# Design review: a minibinder against arsenate reductase

A loop proline is the most distinctive residue of this site on arsenate reductase from Alcaligenaceae, offering a binder both a nonpolar ring and a backbone carbonyl. All structures and binding effects described here are predicted by computation, and none is measured in a laboratory.

Target sequence: MSFQIVGLKRCSTCVKAKKWLEAQGYEVLMIDVREQVPSAEQLTTWAAALGWDKLINKASQTWRQLDDSAKVLNSEADHIALIQAHPSVMKRPLLIYPGGFKLGFSEASYQEFVT

Starting minibinder, 69 residues: SEEERRRYEEIGKRLFEILKSLPAEEDEEVLRILAELTDRAFKAGEQHLSAMLHKLFLSFKRFVRRRRQ

Co-folded model of the target and the binder:
């Protein structure tokens, strides 16, 4: 079974999630958001499942370094524009698997994938 | 669509009842087939089908674990 992790290829938590799933026997594709910026359609799909407030990491250094004007998020278009301009603001890892989506990594949250 | 999602959910419930009625000797083959179908649906971008098949796979895996007590 093949899974996808959206995040940053050098992020230690993203690498840990990928390796953990591979140890369970899953085939995992890493997608680096700076190399492959998410499309508006992808972001809309993820936000419908997870919520914009969960998808944007307001605790991140990327968020804290934004101009105040960039932090004004009144519409879906504002959220999309922010993430596409500053992909590192997106919470990671985002797991895409046949059953849907998960944000963040812990062995507890990934327990359903234990073989 | 929401209508498509609900249709697949109902199909999955019916399939699960059928799969539970199969002899225990078939458990590993059923799990193998469900895993392969789930992967094919996922790679083909069949969102609602892959979600239904994945749920079915996990449900059957739990069922197999319980009967192996």
């Amino acid at each position: 079974m093949s899974f996808q992790i959206v995040g940053l290829k050098r992020c230690s938590t993203c690498v840990k999630a990928k390796k953990w799933l591979e140890a369970q026997g899953y085939e995992v594709l890493m997608i680096d958001v700076r190399e492959q910026v998410p499309s508006a359609e992808q972001l809309t799909t993820w936000a419908a499942a997870l919520g914009w407030d969960k998808l944007i990491n307001k605790a991140s250094q990327t968020w804290r370094q934004l101009d105040d004007s960039a932090k004004v998020l009144n519409s879906e278009a504002d959220h999309i524009a922010l993430i596409q301009a500053h992909p590192s603001v997106m919470k990671r890892p985002l797991l895409i698997y046949p059953g849907g989506f998960k944000l963040g990594f812990s062995e507890a949250s990934y327990q359903e994938f234990v073989t | 669509s929401e209508e498509e999602r609900r249709r697949y959910e109902e199909i999955g419930k019916r399939l699960f009842e059928i799969l539970k009625s199969l002899p225990a000797e078939e458990d590993e083959e059923v799990l193998r087939i469900l895993a392969e179908l789930t992967d094919r649906a996922f790679k083909a971008g069949e969102q609602h089908l892959s979600a239904m098949l994945h749920k079915l796979f996990l449900s059957f895996k739990r069922f197999v674990r319980r009967r192996r007590q």

That proline is the target's P98. From binder helix 3, S50 and the backbone of A51 hydrogen-bond to its backbone, while H54 rests against target Y97 and P98, and F57 against target M1. From helix 2, T38 meets target M1 and P98, D39 hydrogen-bonds to target S2, and F42 covers target I96, Y97 and P98. Each mutant is made from the running best, initially this design, and compared with it.

## 1. R65→E

R65→E, in helix 3, leaves predicted affinity about the same and is not kept. Neither arginine nor glutamate holds a steady contact with the target in this pose, which may be why reversing the charge matters so little.

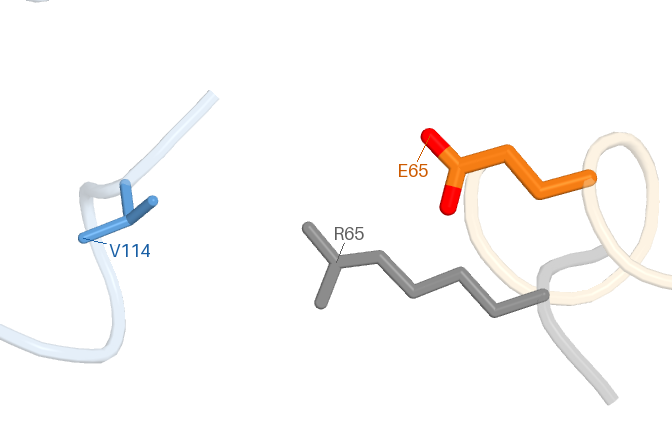
R65→E near target V114, with the old side chain gray, the new one orange and the target blue. Throughout, dashed lines are the polar contacts of just the one model drawn; the text goes by what most predictions agree on, which may be fewer bonds.

## 2. A51→L

The A51→L mutant is inferior by the score and is dropped. In helix 3, alanine shares a backbone-to-backbone hydrogen bond with target P98, whereas the leucine mutant cannot be placed reliably. Such a close approach of the main chains probably leaves little room for a branched side chain.

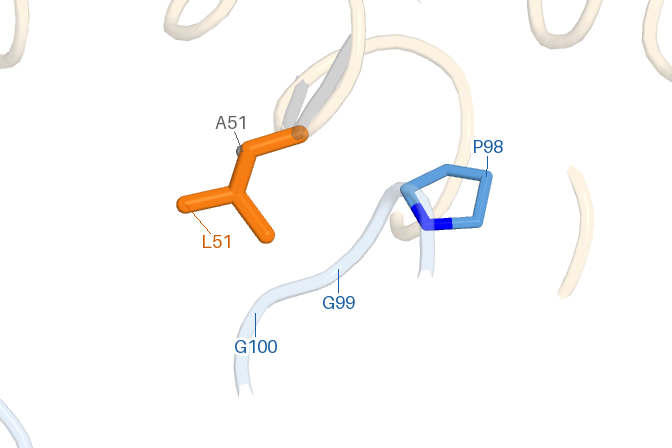
A51→L laid onto the earlier pose, beside target P98, G99 and G100.

## 3. F42→K/L58→N

Predicted affinity is lower with F42→K/L58→N, so neither substitution stays. Beforehand, F42 lies across target I96, Y97 and P98, and L58 in helix 3 only grazes target E112. Afterward, the binding geometry is uncertain. A charge on that nonpolar patch may be costly, but its effect cannot be separated from the asparagine's.

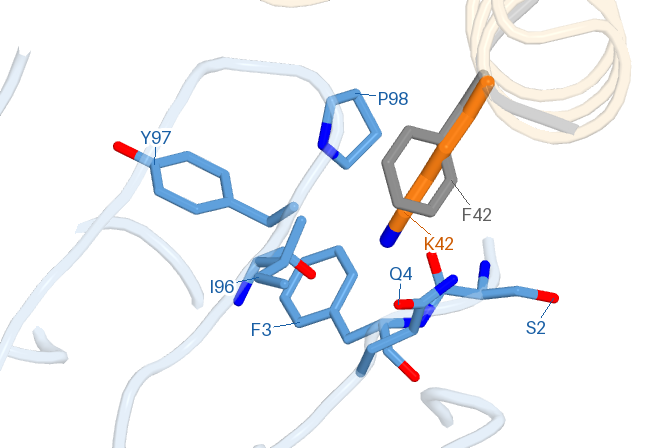
F42→K laid onto the earlier pose, with target S2 to Q4 and I96 to P98.

## 4. D39→P

D39→P lowers predicted affinity and is discarded. The aspartate touches target M1 and hydrogen-bonds to both the backbone and side chain of target S2. Proline cannot supply those bonds and is likely to distort helix 2, either of which could explain why no dependable pose emerges.

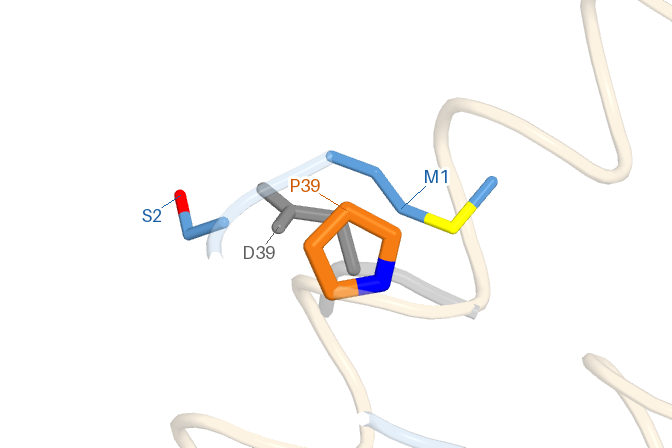
D39→P superimposed on the earlier pose, next to target M1 and S2.

## 5. L58→I/K61→L

The helix 3 pair L58→I/K61→L is inferior by the score and is set aside. L58 only brushes target E112, as K61 does target V114 and T115, yet the mutant has no well-defined position on the target. These faint contacts do not explain the loss or show which substitution causes it.

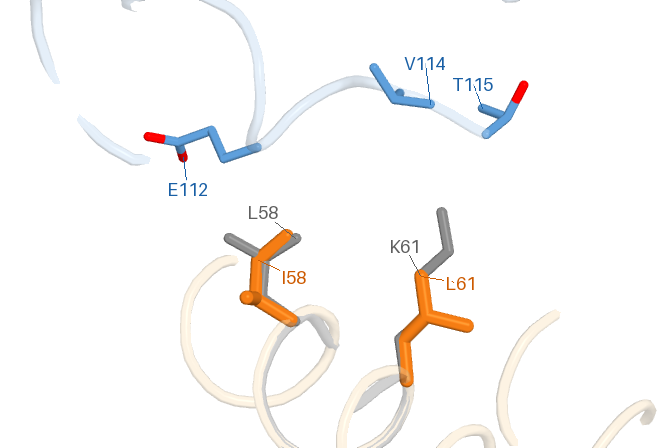
L58→I/K61→L laid onto the earlier pose, near target E112, V114 and T115.

## 6. F42→M

With F42→M, the design is about level by the score, and the starting sequence remains the running best. Methionine covers target I96, Y97 and P98 as phenylalanine does, suggesting that an aromatic ring is dispensable here. Binder K61 also reaches target T115, and binder R62 hydrogen-bonds to the backbone of target E112 and V114, with no net predicted benefit.

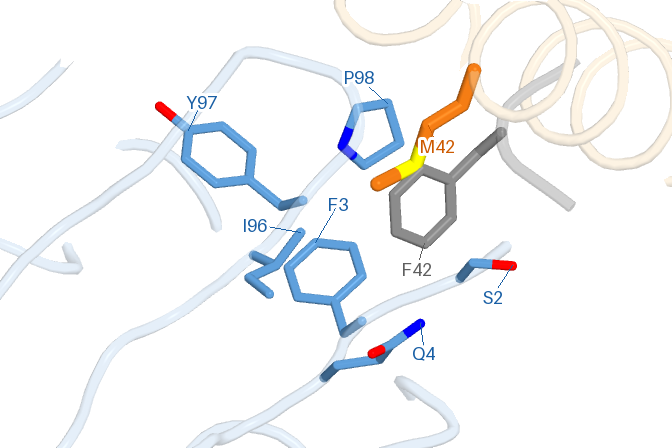
F42→M among target S2 to Q4 and I96 to P98.

## 7. K43→Y

K43→Y, in helix 2, gives lower predicted affinity and is not adopted. The lysine sits at the rim of the interface, scarcely reaching target S2, and the tyrosine mutant finds no convincing pose. Added bulk or lost charge could matter, but the contacts leave the cause open.

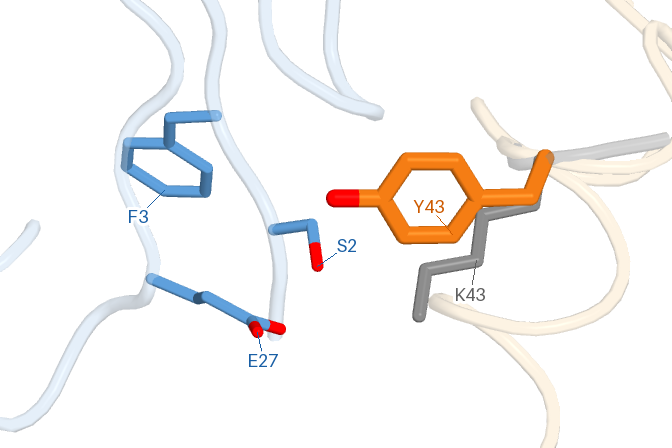
K43→Y overlaid on the earlier pose, with target S2, F3 and E27.

## 8. L58→H

L58→H is superior by the score and becomes the running best. Where leucine skims target E112, histidine settles against T115, the target's last residue. Its polar ring may suit that chain end in this setting.

The pose also shifts. Binder F42 gains target M1 as binder T38 loses it, D39 gives up its bond to the backbone of target S2, and S50 no longer presses against target P98. The benefit may therefore reflect the whole rearrangement.

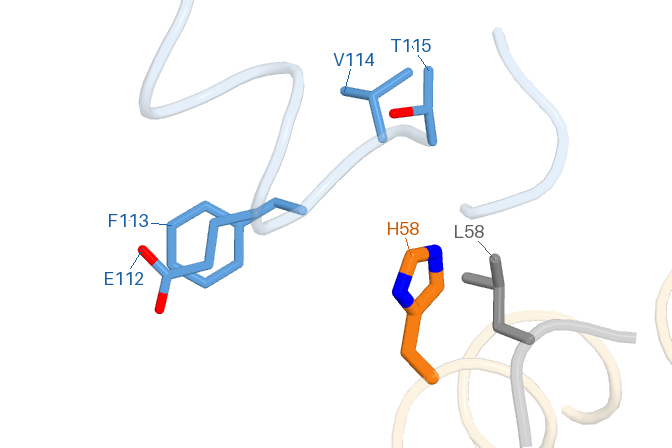
L58→H alongside target E112, F113, V114 and T115.

## 9. A51→G

Predicted affinity is lower after A51→G, so alanine stays. Glycine preserves the backbone bond to target P98, but the binder moves: T38 takes over from F42 on target M1, and D39 gains hydrogen bonds to target S2. Since leucine also fares poorly, alanine plausibly offers a balance, small enough for the gap yet better than glycine at supporting a helix.

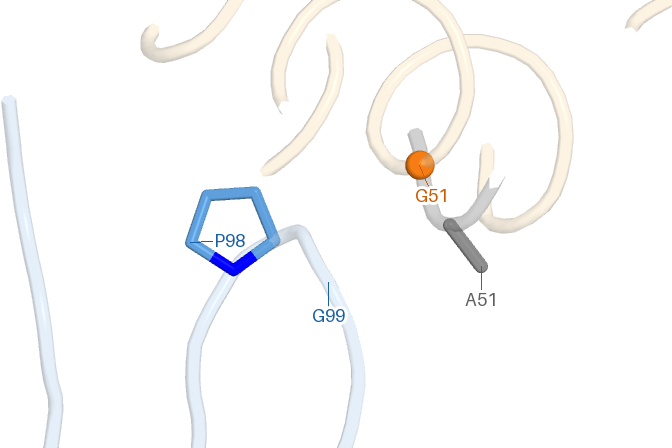
A51→G opposite target P98 and G99.

## 10. Q47→L

By the score, Q47→L is inferior, and glutamine is retained. This residue near the start of helix 3 makes only glancing contact with target F101. Leucine might seem a good partner for an aromatic ring, but the mutant cannot be positioned with confidence. The contacts offer no clear reason.

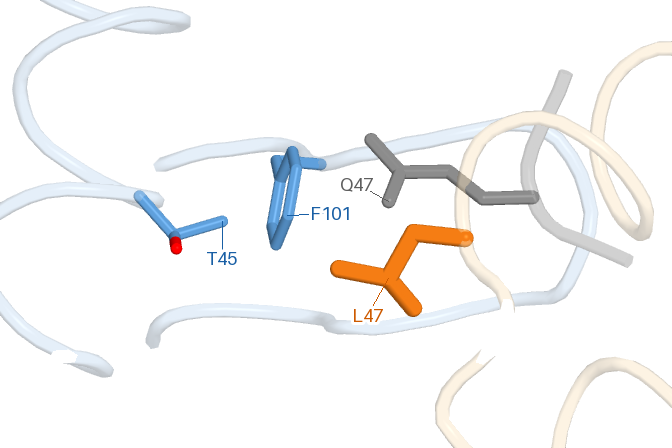
Q47→L with target T45 and F101.

## 11. A51→Y/H58→L

Combining A51→Y/H58→L lowers predicted affinity, leaving the running best unchanged. Before the substitutions, A51 bonds to the backbone of target P98 and H58 leans on target T115. With them, no trustworthy pose is found. Tyrosine probably crowds the target loop, although the simultaneous loss of histidine prevents a firm attribution.

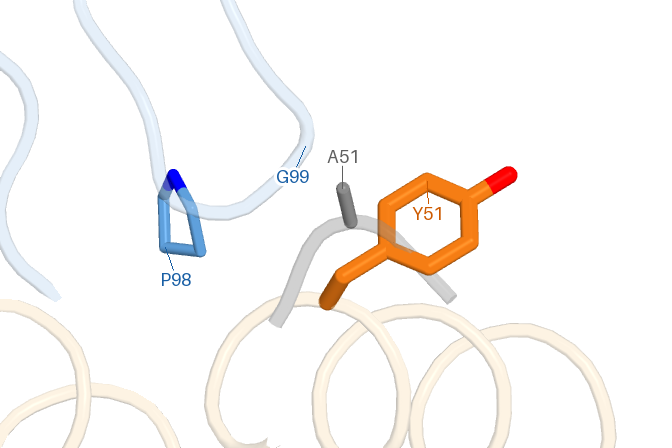
A51→Y beside target P98 and G99.

## 12. K13→E

Predicted affinity is higher with K13→E, which is carried forward alongside H58. Position 13 lies in helix 1, and neither side chain engages the target steadily, so contacts do not account for the gain. The charge reversal might act through the binder's own fold or through longer-range electrostatics.

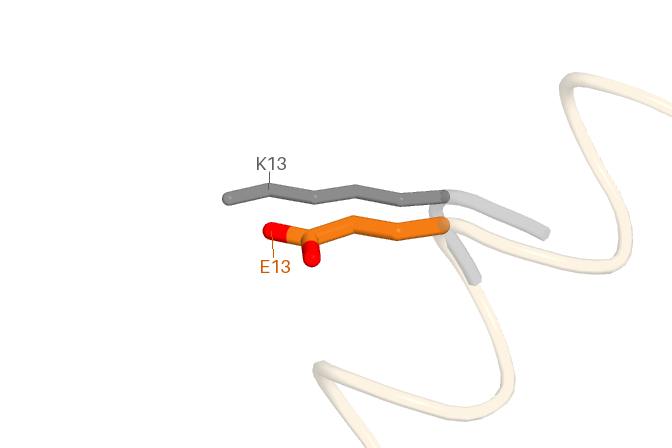
K13→E, with no target residue close enough to be drawn.

## 13. H58→L

On its own, H58→L is far inferior by the score and is rejected. The histidine's contact with target T115 gives way to a marginal one between leucine and target E112. As the pose shifts, binder F42 leaves target M1, S2 and F3 for I96, while binder T38 and F57 pick up target M1. In this background, histidine appears to support a more favorable placement of both helices.

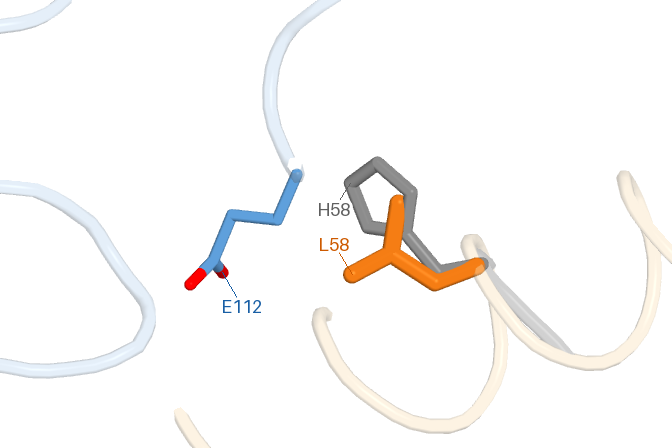
H58→L near target E112, with the old binder laid onto the new pose.

## 14. H54→F/H58→L

The H54→F/H58→L mutant has higher predicted affinity and takes over as the running best. H54 contacts target Y97, P98 and G99 and hydrogen-bonds to the backbone of target V114. Phenylalanine forgoes that bond and G99, but nestles among target M1, F3, Y97, P98 and F113, a nonpolar, partly aromatic cluster well suited to its ring.

In the shifted pose, L58 reaches target T115. Binder T38 gains target M1, S50 rests on target P98, and F42 trades target M1, S2 and F3 for I96. Because H58→L alone is strongly unfavorable in the same background, the credit points to F54, which seemingly makes histidine at position 58 dispensable.

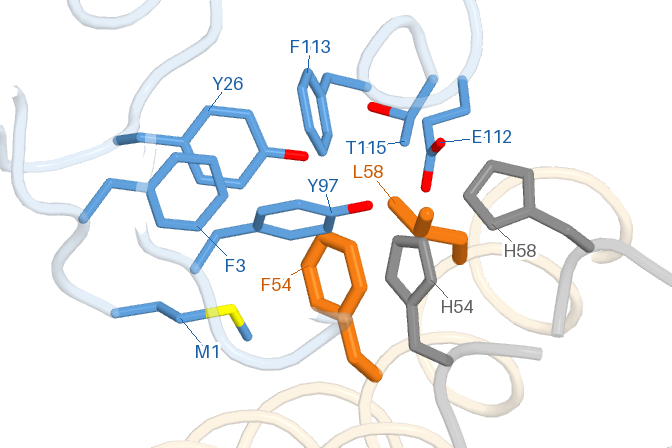
H54→F/H58→L with target residues including M1, F3, Y97, F113 and T115.

## 15. Q47→Y/F54→V

Q47→Y/F54→V brings far lower predicted affinity and is not kept. Valine still touches target M1 and P98 but falls short of the aromatic F3, Y97 and F113. At position 47, a faint contact with target P98 disappears. Binder T38 also loses target M1, and R62 loses its bond to the backbone of target E112. An underfilled cluster is the likeliest cause, though neither substitution is tested alone.

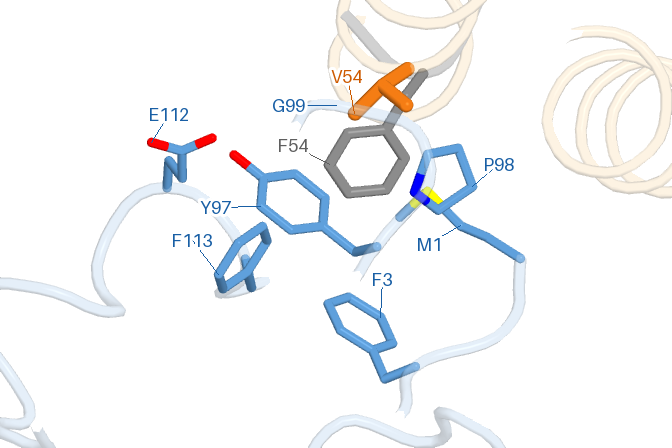
F54→V amid target residues including M1, F3, Y97, P98 and F113.

## 16. S21→K/F42→Q

S21→K/F42→Q proves superior by the score, and both substitutions are kept. Position 21, in helix 1, has no lasting target contact either way. At position 42, glutamine releases target I96 and Y97, keeps P98, and lies against target S2, hydrogen-bonding to its backbone. Binder D39 gains a bond to the backbone of target M1, while S50 loses its packing against target P98.

A neutral amide suits an accessible stretch of main chain, so the new bonds plausibly help, but a contribution from K21 cannot be excluded.

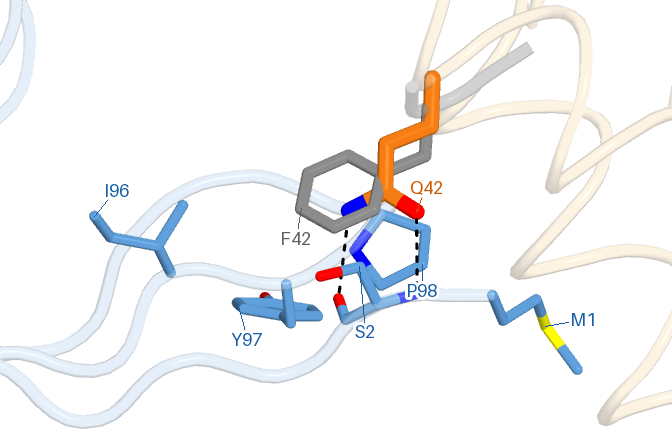
F42→Q with target M1, S2, I96, Y97 and P98.

## The best design

Mutant 16 is the best overall, far superior to the start by the score, with a confidently predicted interface. It carries K13→E/S21→K/F42→Q/H54→F, and position 58 is back to leucine.

Final sequence: SEEERRRYEEIGERLFEILKKLPAEEDEEVLRILAELTDRAQKAGEQHLSAMLFKLFLSFKRFVRRRRQ

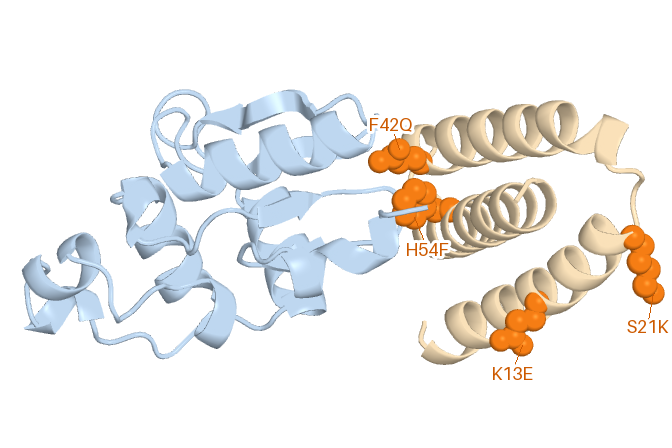
The final complex, with the target pale blue, the binder pale orange and side chains that differ from the start as orange spheres.

## What this target wants from a binder

The predictions favor a large nonpolar ring at binder position 54, filling the space among target M1, F3, Y97, P98 and F113. Nearby, S50 and A51 hydrogen-bond to the backbone of target P98, with alanine preferred over both larger and smaller residues at 51.

At the target's N-terminus, the favored design sets binder T38 and F57 against the methionine and offers polar D39 and Q42 to the main chain. At the target's C-terminus, binder L58 and K61 rest on the final threonine, while R62 and R65 donate hydrogen bonds to the backbone, though R65 is replaceable in the starting pose. Position 58 depends on context: histidine is preferred alongside H54, while leucine serves alongside F54. Away from the interface, glutamate is favored at 13.

The predictions argue against proline at 39, tyrosine at 43, leucine at 47, and bulk or glycine at 51. Paired substitutions also cast doubt on lysine at 42 and on a side chain as small as valine at 54.